# Nanobody replacements at an acidic surface of dCTP deaminase

An acidic protein surface poses a problem of balance. Its carboxylates invite salt bridges and hydrogen bonds, but a binder must compensate for the water it displaces, often with little nonpolar surface to help. This site on dCTP deaminase mixes such groups with exposed loop backbone and scattered hydrophobic side chains. The binder is a nanobody (VHH) of 113 residues.

Target sequence: MVASTDVLDGIVHEPTQTEGRGVDLTVSEVYEITGPGRVDFGGGELEAAELSPHESGKRNADDDYEWWTLDAGQYLLEYNESIAAEAATVTLQTRDELLARGAFHPTLRLTTLDRVPLSVGGAGLTLKENARVSTVVDIER

Starting binder sequence: QVQLQESGGGLVQPGGSLRLSCAASGTVRRNSLMGWYRQAPGKERELVASIASPEYTNYAESVEGRFTISRDNVKNTLYLQMNSLKPEDTAMYYCRDFKTDSWGQGTQVTVSS

The predicted pose of the binder on its target:
């Protein structure tokens, strides 16, 4: 296997995920934010937002896979992949194909692949199980 | 939580074949990533193969062309067909569900003449 195995764990299909300008990451869950959180100065009054998994479904009864159908709004992405190397920092961008379809997240520098926010534009978005949604464009060890 | 149980290991001669099975209980999504790892004595555990769906599989270079990973979502079972076995394939083989980071207890494969 290749360099992604040394830094990223849980690669779904390496040739597909490495065919572009970086390593594309895949979605495992989509969460709705169903209740507000709280953010403070000191850290003692932080409160997590309430989350609920967004349901997926088959488009056709015979499909072997499901889709998330997302209305315009804010969501959290959870990835199949994780950072395996303890000191590694990745730079993560929205995959170009997602940007072209009206959804985005910030460019992030991360040492862990926790849930990442996703903004979905007014026309909505449909995501397939394991869709490639983000691209790792740089890895620092 | 997912519980995994491997079976199908054993002693086989070089060039022989074995089929490993991993029965999963609990909730496993149809196309979630699952895989087989192995650990030989004195070595680090290594990924052997992984699968999300039939068209999206990964293999270690050392086993490519000889091993085939598959899954049966009706039986909730992961398989590893191992052909052209070599002494270097001797190891304890473990099944993993990546989403929950769940592992089975392992099944021993020994390739010896």
């Amino acid at each position: 296997m290749v360099a992604s195995t040394d830094v990223l764990d849980g690669i779904v299909h390496e040739p597909t995920q490495t065919e572009g300008r970086g390593v594309d990451l895949t979605v495992s869950e989509v969460y709705e934010i169903t209740g507000p959180g709280r953010v403070d100065f000191g850290g003692g009054e932080l409160e997590a937002a309430e989350l609920s998994p967004h349901e997926s479904g088959k488009r056709n009864a015979d499909d072997d896979y499901e889709w998330w159908t997302l209305d315009a709004g804010q969501y959290l992405l959870e990835y199949n992949e994780s950072i395996a190397a303890e000191a590694a920092t990745v730079t993560l961008q929205t995959r170009d194909e997602l940007l072209a379809r009206g959804a985005f997240h910030p460019t992030l520098r991360l040492t862990t692949l926790d849930r990442v926010p996703l903004s979905v534009g007014g026309a909505g978005l449909t995501l397939k199980e394991n869709a490639r949604v983000s691209t790792v464009v740089d890895i620092e060890r | 939580q997912v519980q995994l149980q491997e079976s199908g290991g054993g002693l086989v001669q070089p060039g022989g074949s074995l089929r490993l099975s991993c029965a999963a209980s609990g909730t496993v999504r149809r196309n979630s990533l699952m895989g087989w790892y192995r650990q030989a004595p004195g070595k680090e555990r290594e990924l052997v193969a992984s699968i999300a769906s039939p068209e999206y599989t990964n293999y270690a270079e050392s086993v490519e062309g000889r091993f085939t990973i598959s899954r049966d979502n009706v039986k909730n079972t992961l398989y590893l067909q191992m052909n052209s076995l070599k002494p270097e394939d001797t190891a304890m083989y473990y099944c993993r569900d990546f989403k929950t980071d769940s592992w089975g207890q392992g099944t021993q494969v020994t390739v010896s003449s």

All structures and outcomes here are computed predictions, not measurements, and real binding may differ. Numbering is sequential along each chain, without an antibody scheme. Target residues are marked as such, and all others belong to the binder.

In the starting design, which is the first running best, CDR1 lies by target D64, E129 and N130. CDR2 follows the target from I11 to E14. In CDR3, R96 pairs with target D9, F98 rests on target G10, and K99 pairs with target E29 and E78.

## The target's N-terminal segment and nearby carboxylates

E55->L + F98->H may render the binder less potent than the running best, according to the prediction. Position 55 in CDR2 only grazes target H13 with either side chain. F98 lies against target G10, whereas histidine makes just glancing contact with target D9 and G10. Glycine leaves a flat patch that plausibly suits a larger, less polar ring. A new salt bridge from R29 to target E29 does not compensate.

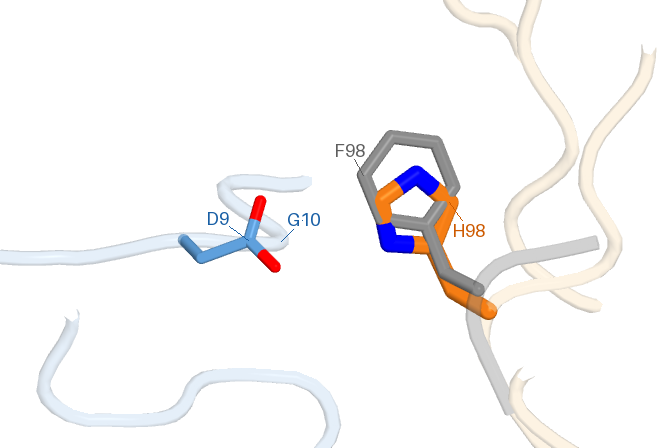
F98->H beside target D9 and G10, with the old side chain in gray, the new one in orange and target residues in blue. These views use one predicted model apiece and draw its polar contacts as dashes; the description keeps to bonds found in a majority of the models.

The next change is R30->H + L33->F + Y59->R + R96->S. The computed outcome is a large decline, with no reliable placement of the binder. Beforehand, R30 lies on target D64 near the like charge of target K58, L33 covers target G10 and V12, and Y59 has no lasting contact. Serine cannot reproduce the R96 salt bridge to target D9, although that loss is not isolated.

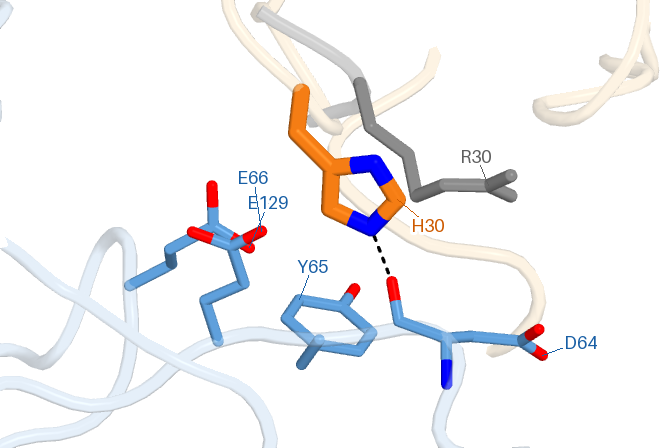
R30->H with target D64, Y65, E66 and E129.

Predicted binding strength for the R30->F + N58->D + K99->E variant is far lower than for the running best, and its position on the target is uncertain. Glutamate would face target E29 and E78, the former partners of K99. Aspartate lacks the amide donor of N58, which hydrogen-bonds to the backbone of target I11, V12 and E14. Repulsion is a reasonable inference, with the effect of removing R30 from target D64 unknown.

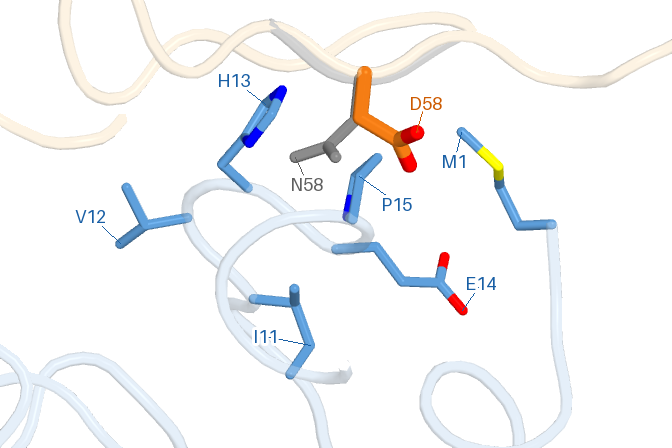
N58->D laid onto the earlier pose, with target I11 through P15.

S32->G + A52->L + T57->A + N58->R is expected to leave the binder much less potent, with no dependable pose. S32 has no steady partner, T57 brushes target H13, and A52 sits at the edge of target V12 and N130. Leucine may crowd that spot, and the N58 backbone bonds are also at stake, but the causes cannot be separated.

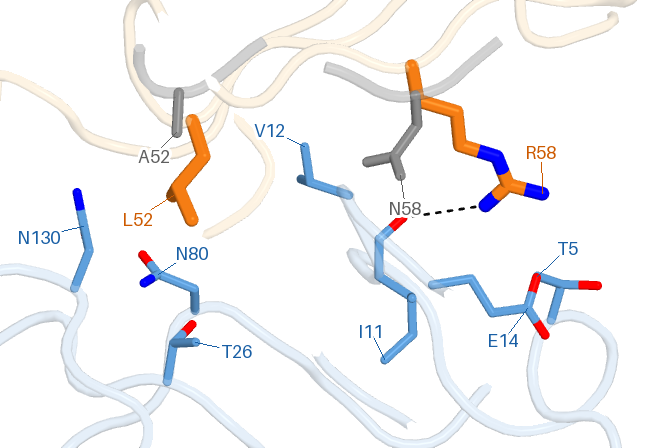
N58->R and A52->L with target I11, V12, E14, N80 and N130.

With L33->P + Y56->H + N58->E, the modelled outcome is a decline. Proline keeps target V12 and trades target G10 for N80 and N130, while H56 keeps the tyrosine's contact with target H13 and adds T16. E58 only skims the target from V12 to P15, consistent with a carboxylate being unable to donate hydrogen bonds as asparagine does. New contacts elsewhere, including S50 and A52 with target V12, are not enough.

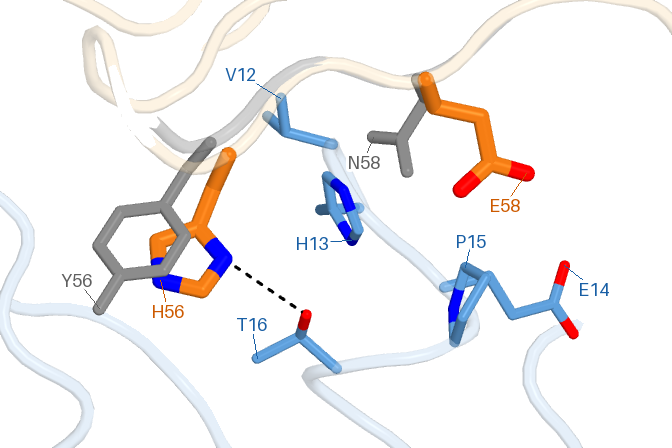
N58->E and Y56->H with target V12 through T16, the old binder laid onto the new pose.

Binding of the A52->Q + Y56->N + N58->H + F98->R variant is predicted to be far weaker. No trustworthy pose emerges, so new contacts cannot be read. The variant enlarges position 52, alters the backbone-binding residue at 58, and removes the rings that cover target H13 and G10.

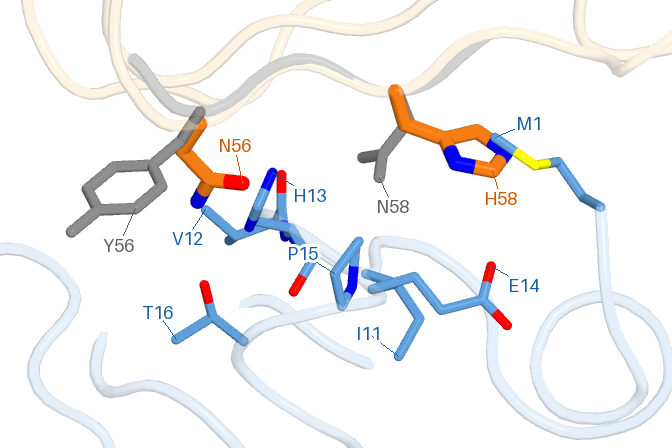
N58->H and Y56->N laid onto the earlier pose, with target I11 through T16.

A52->G + Y56->W + N58->F + Y59->F may sharply reduce potency, as modelled, and again the binder finds no settled position. Phenylalanine has no side-chain group to take over the N58 hydrogen bonds, and tryptophan adds bulk by target H13. This polar stretch may be poorly suited to the combined aromatic load.

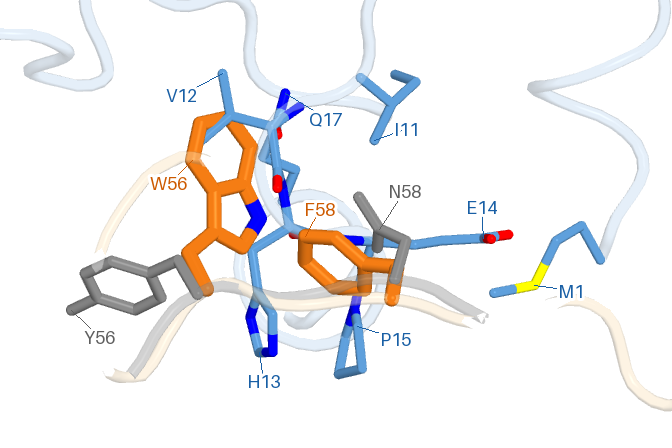
N58->F and Y56->W laid onto the earlier pose, with target I11 through P15.

## CDR1 and CDR2 around target E14 and the D64 loop

The binder next receives R30->H + N58->R. The predicted outcome is an improvement, and this variant becomes the running best. Position 30 leaves target D64 and the nearby charge of target K58, lying instead against target Y65 and E66 and hydrogen-bonding to target E129. R58 exchanges the asparagine's backbone bonds for a salt bridge with target E14. R29 also gains contact with target W68, and L33 with target N80. Each replacement appeared earlier in a poorly scoring combination, which shows how little such a group reveals about one member.

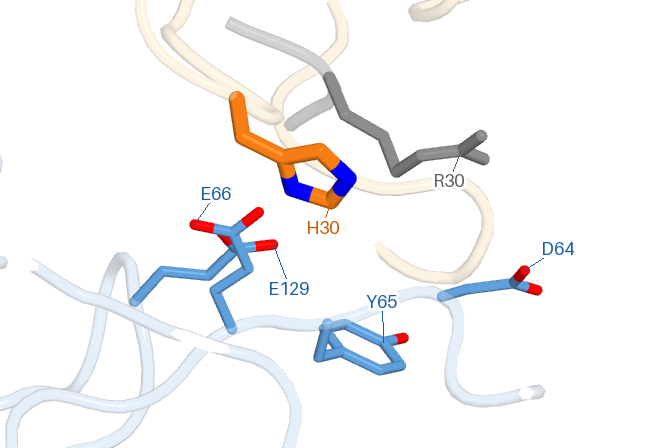
R30->H beside target D64, Y65, E66 and E129.

Computed binding strength for the M34->L + S53->G + P54->K + E55->I variant is higher than for the running best, and all four replacements are carried forward. None of the old residues has a steady contact at this stage. K54 now forms a salt bridge with target D64, and I55 lies on target Y65, so a cation meets an acid and a hydrophobe meets a ring. These are the likeliest contributors, since G53 only brushes target E129 and N130 and L34 stays out of contact. H30 gives up target Y65 but hydrogen-bonds to target E66, R58 bonds to the target I11 backbone, and R29 leaves target W68.

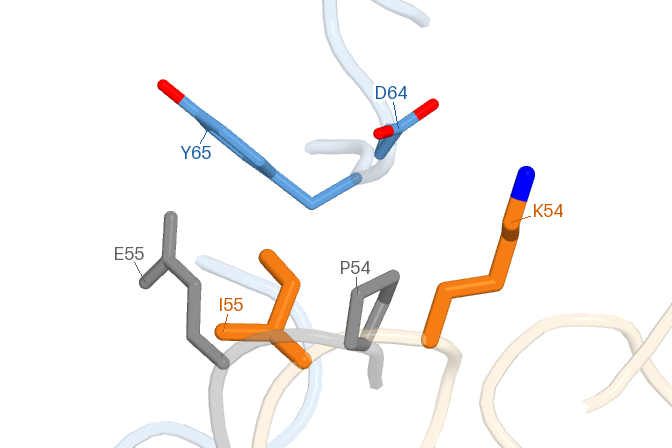
E55->I and P54->K with target D64 and Y65, the old binder laid onto the new pose.

I55->E + R58->N is predicted to make the binder less potent than the running best. Glutamate loses the contact with target Y65. Asparagine recovers its backbone bonds but forfeits the salt bridge to target E14. The pose shifts, and H30 parts from target E66. Both replacements make the binder more negative, which probably suits this surface poorly.

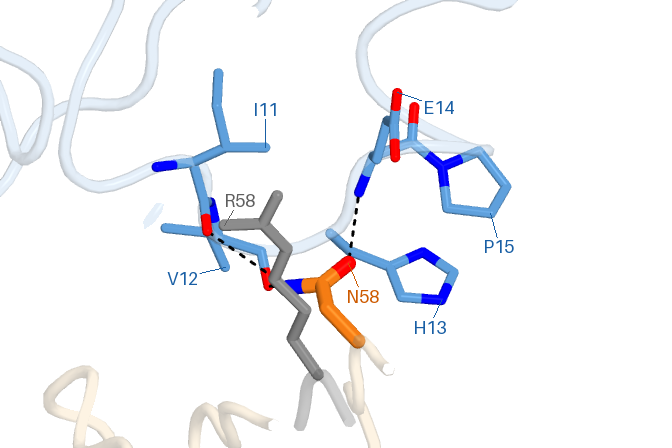
R58->N with target I11 through P15.

For Y56->H + R58->V + F98->D, the computed result is a steep decline without a credible pose. In the running best, Y56 covers target V12 and N130, and F98 covers target D9 and G10. Valine cannot supply the polar contacts of R58, and aspartate at 98 would bring a like charge beside target D9.

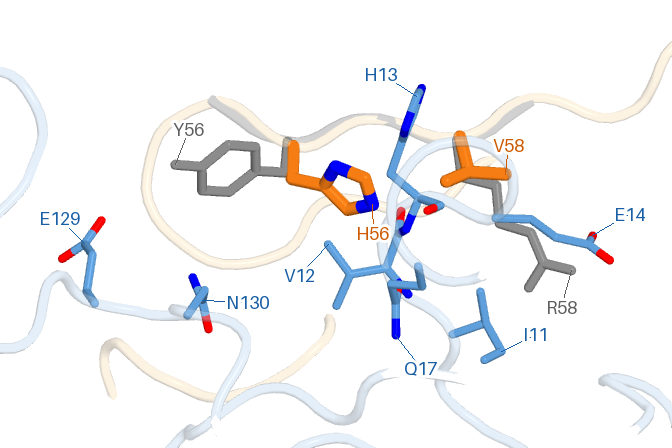
Y56->H and R58->V laid onto the earlier pose, with target I11 through E14, E129 and N130.

Binding strength for the H30->R + K54->P variant seems, in the prediction, far below that of the running best. R30 replaces the histidine's hydrogen bonds to target E66 and E129 with salt bridges. P54 touches target D64 and Y65 but cannot pair with the acid as lysine does, and N31 loses its backbone bond to target N130. These losses may matter, though the contacts do not fully explain so large a drop.

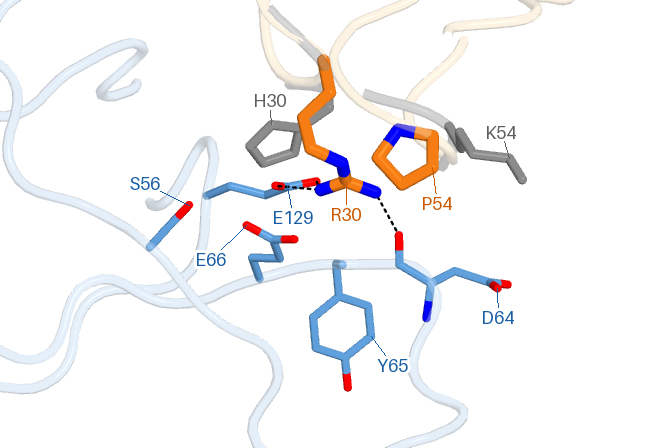
H30->R and K54->P with target S56, D64, Y65, E66 and E129.

## Around target G10, V12 and E29

A52->Y + F98->S is expected to render the binder much less potent, and no pose is well supported. A52 now fits against target V12, where a tyrosine may have too little room. Serine removes the ring from target D9 and G10. Either could account for the result.

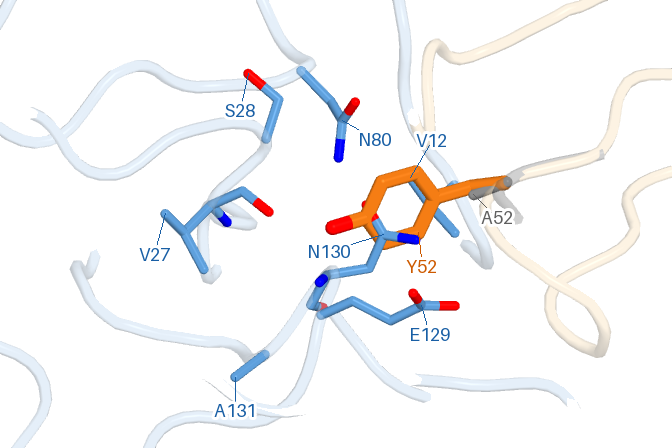
A52->Y laid onto the earlier pose, with target V12, S28, N80, E129 and N130.

Another variant carries R29->S + R58->N + R96->K. The predicted outcome is a decline. K96 preserves the salt bridge with target D9. Serine, however, hardly reaches target E29, the partner of R29, and N58 only grazes target V12 and H13 instead of engaging target I11 and E14. The lost charge pairs at 29 and 58 are the likelier cause.

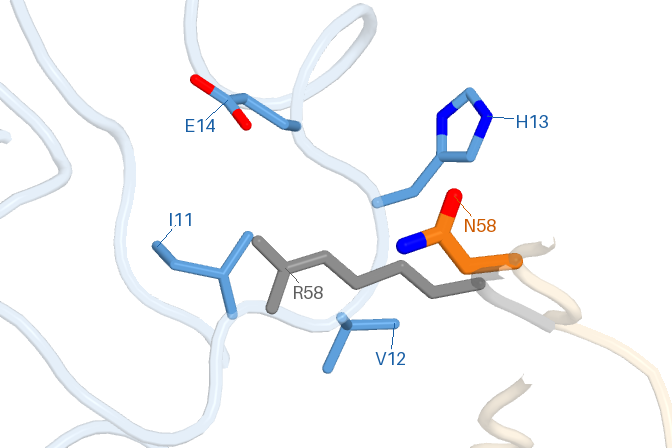
R58->N with target I11, V12, H13 and E14.

Modelled binding of the T57->D + F98->Y variant is weaker than that of the running best. Position 57 stays marginal, losing a light touch on target V12 and keeping one on target H13. Tyrosine retains target G10 but no longer lies against target D9. These small changes explain little, though added negative charge may be unfavorable.

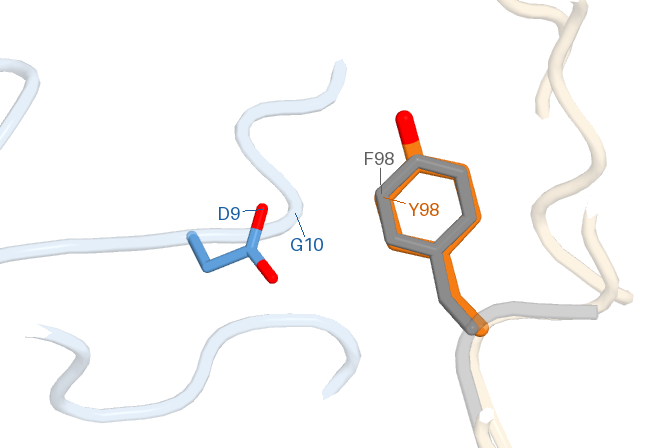
F98->Y beside target D9 and G10.

R96->H + F98->R may greatly lower potency, by the prediction. H96 has no lasting contact, so the salt bridge to target D9 disappears. R98 stays on target G10 and hydrogen-bonds to target S82 and the target N80 backbone, but the pose shifts and H30 loses target E66. A cation at 98 apparently does not substitute for one at 96.

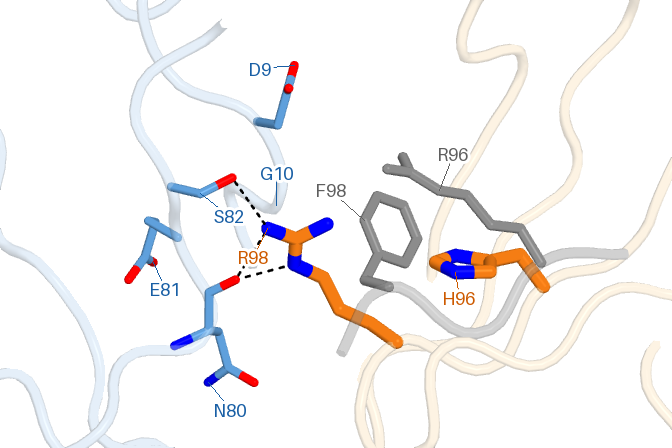
F98->R and R96->H with target D9, G10, N80, E81 and S82.

The change N31->Q + Y56->Q + F98->Y gives a predicted improvement, and the variant becomes the running best. Q31 keeps the asparagine's contacts with target S28, E129 and N130, while its longer side chain adds a hydrogen bond to target E29 and contact with target W68. Q56 retains target V12 but not N130, and Y98 retains target G10 but not D9. R29 lies less closely on target E29 while keeping its salt bridge. Q31 is the most plausible source of the gain, particularly as Y98 also occurs in a weaker variant, but it is not tested alone.

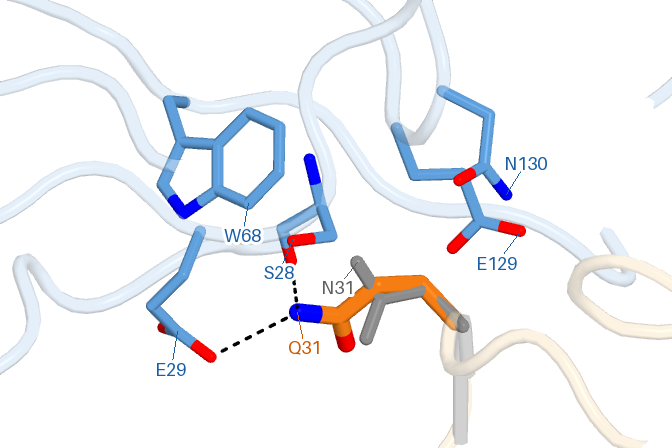
N31->Q with target S28, E29, W68, E129 and N130.

## The resulting interface

This last variant is the overall best, with a confidently modelled interface and far better predicted binding than the start. It carries R30->H + N31->Q + M34->L + S53->G + P54->K + E55->I + Y56->Q + N58->R + F98->Y.

Final binder sequence: QVQLQESGGGLVQPGGSLRLSCAASGTVRHQSLLGWYRQAPGKERELVASIAGKIQTRYAESVEGRFTISRDNVKNTLYLQMNSLKPEDTAMYYCRDYKTDSWGQGTQVTVSS

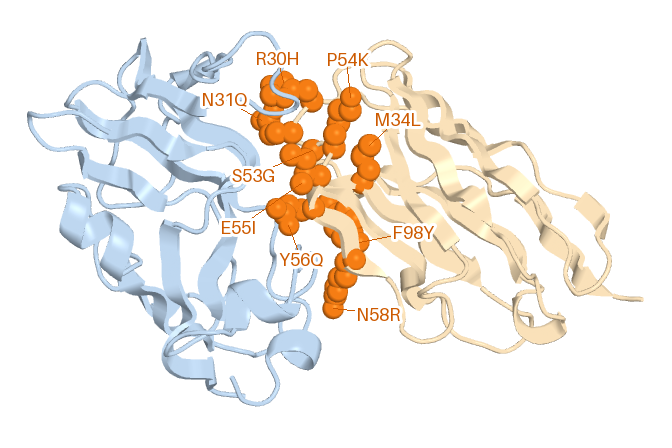
The whole final complex, with the target in pale blue, the binder in pale orange and side chains that differ from the start as orange spheres.

## What the target wants from a binder

The predictions favor cations placed at particular acids: R29 at target E29, K54 at target D64, R96 at target D9, and K99 at target E29 and E78. They also favor arginine at 58, which bonds to the target I11 backbone, although its earlier salt bridge to target E14 is absent from the final model. In CDR1 they favor polar side chains, with H30 bonding to target S56, E66 and E129, and Q31 reaching target S28, E29 and W68.

Close packing completes the preferred interface: L33 on target G10 and N80, a small A52 alongside Q56 on target V12, I55 on target Y65, and phenylalanine or tyrosine at 98 over target G10.

Variants that introduce acids, enlarge position 52, or remove the cation at 96 or the six-membered ring at 98 are all predicted to bind less well. Because these replacements come in groups, the warnings are inferences. Positive charge is no general remedy either, as the arginine variants at 30 and 98 suggest that it must also fit the local geometry.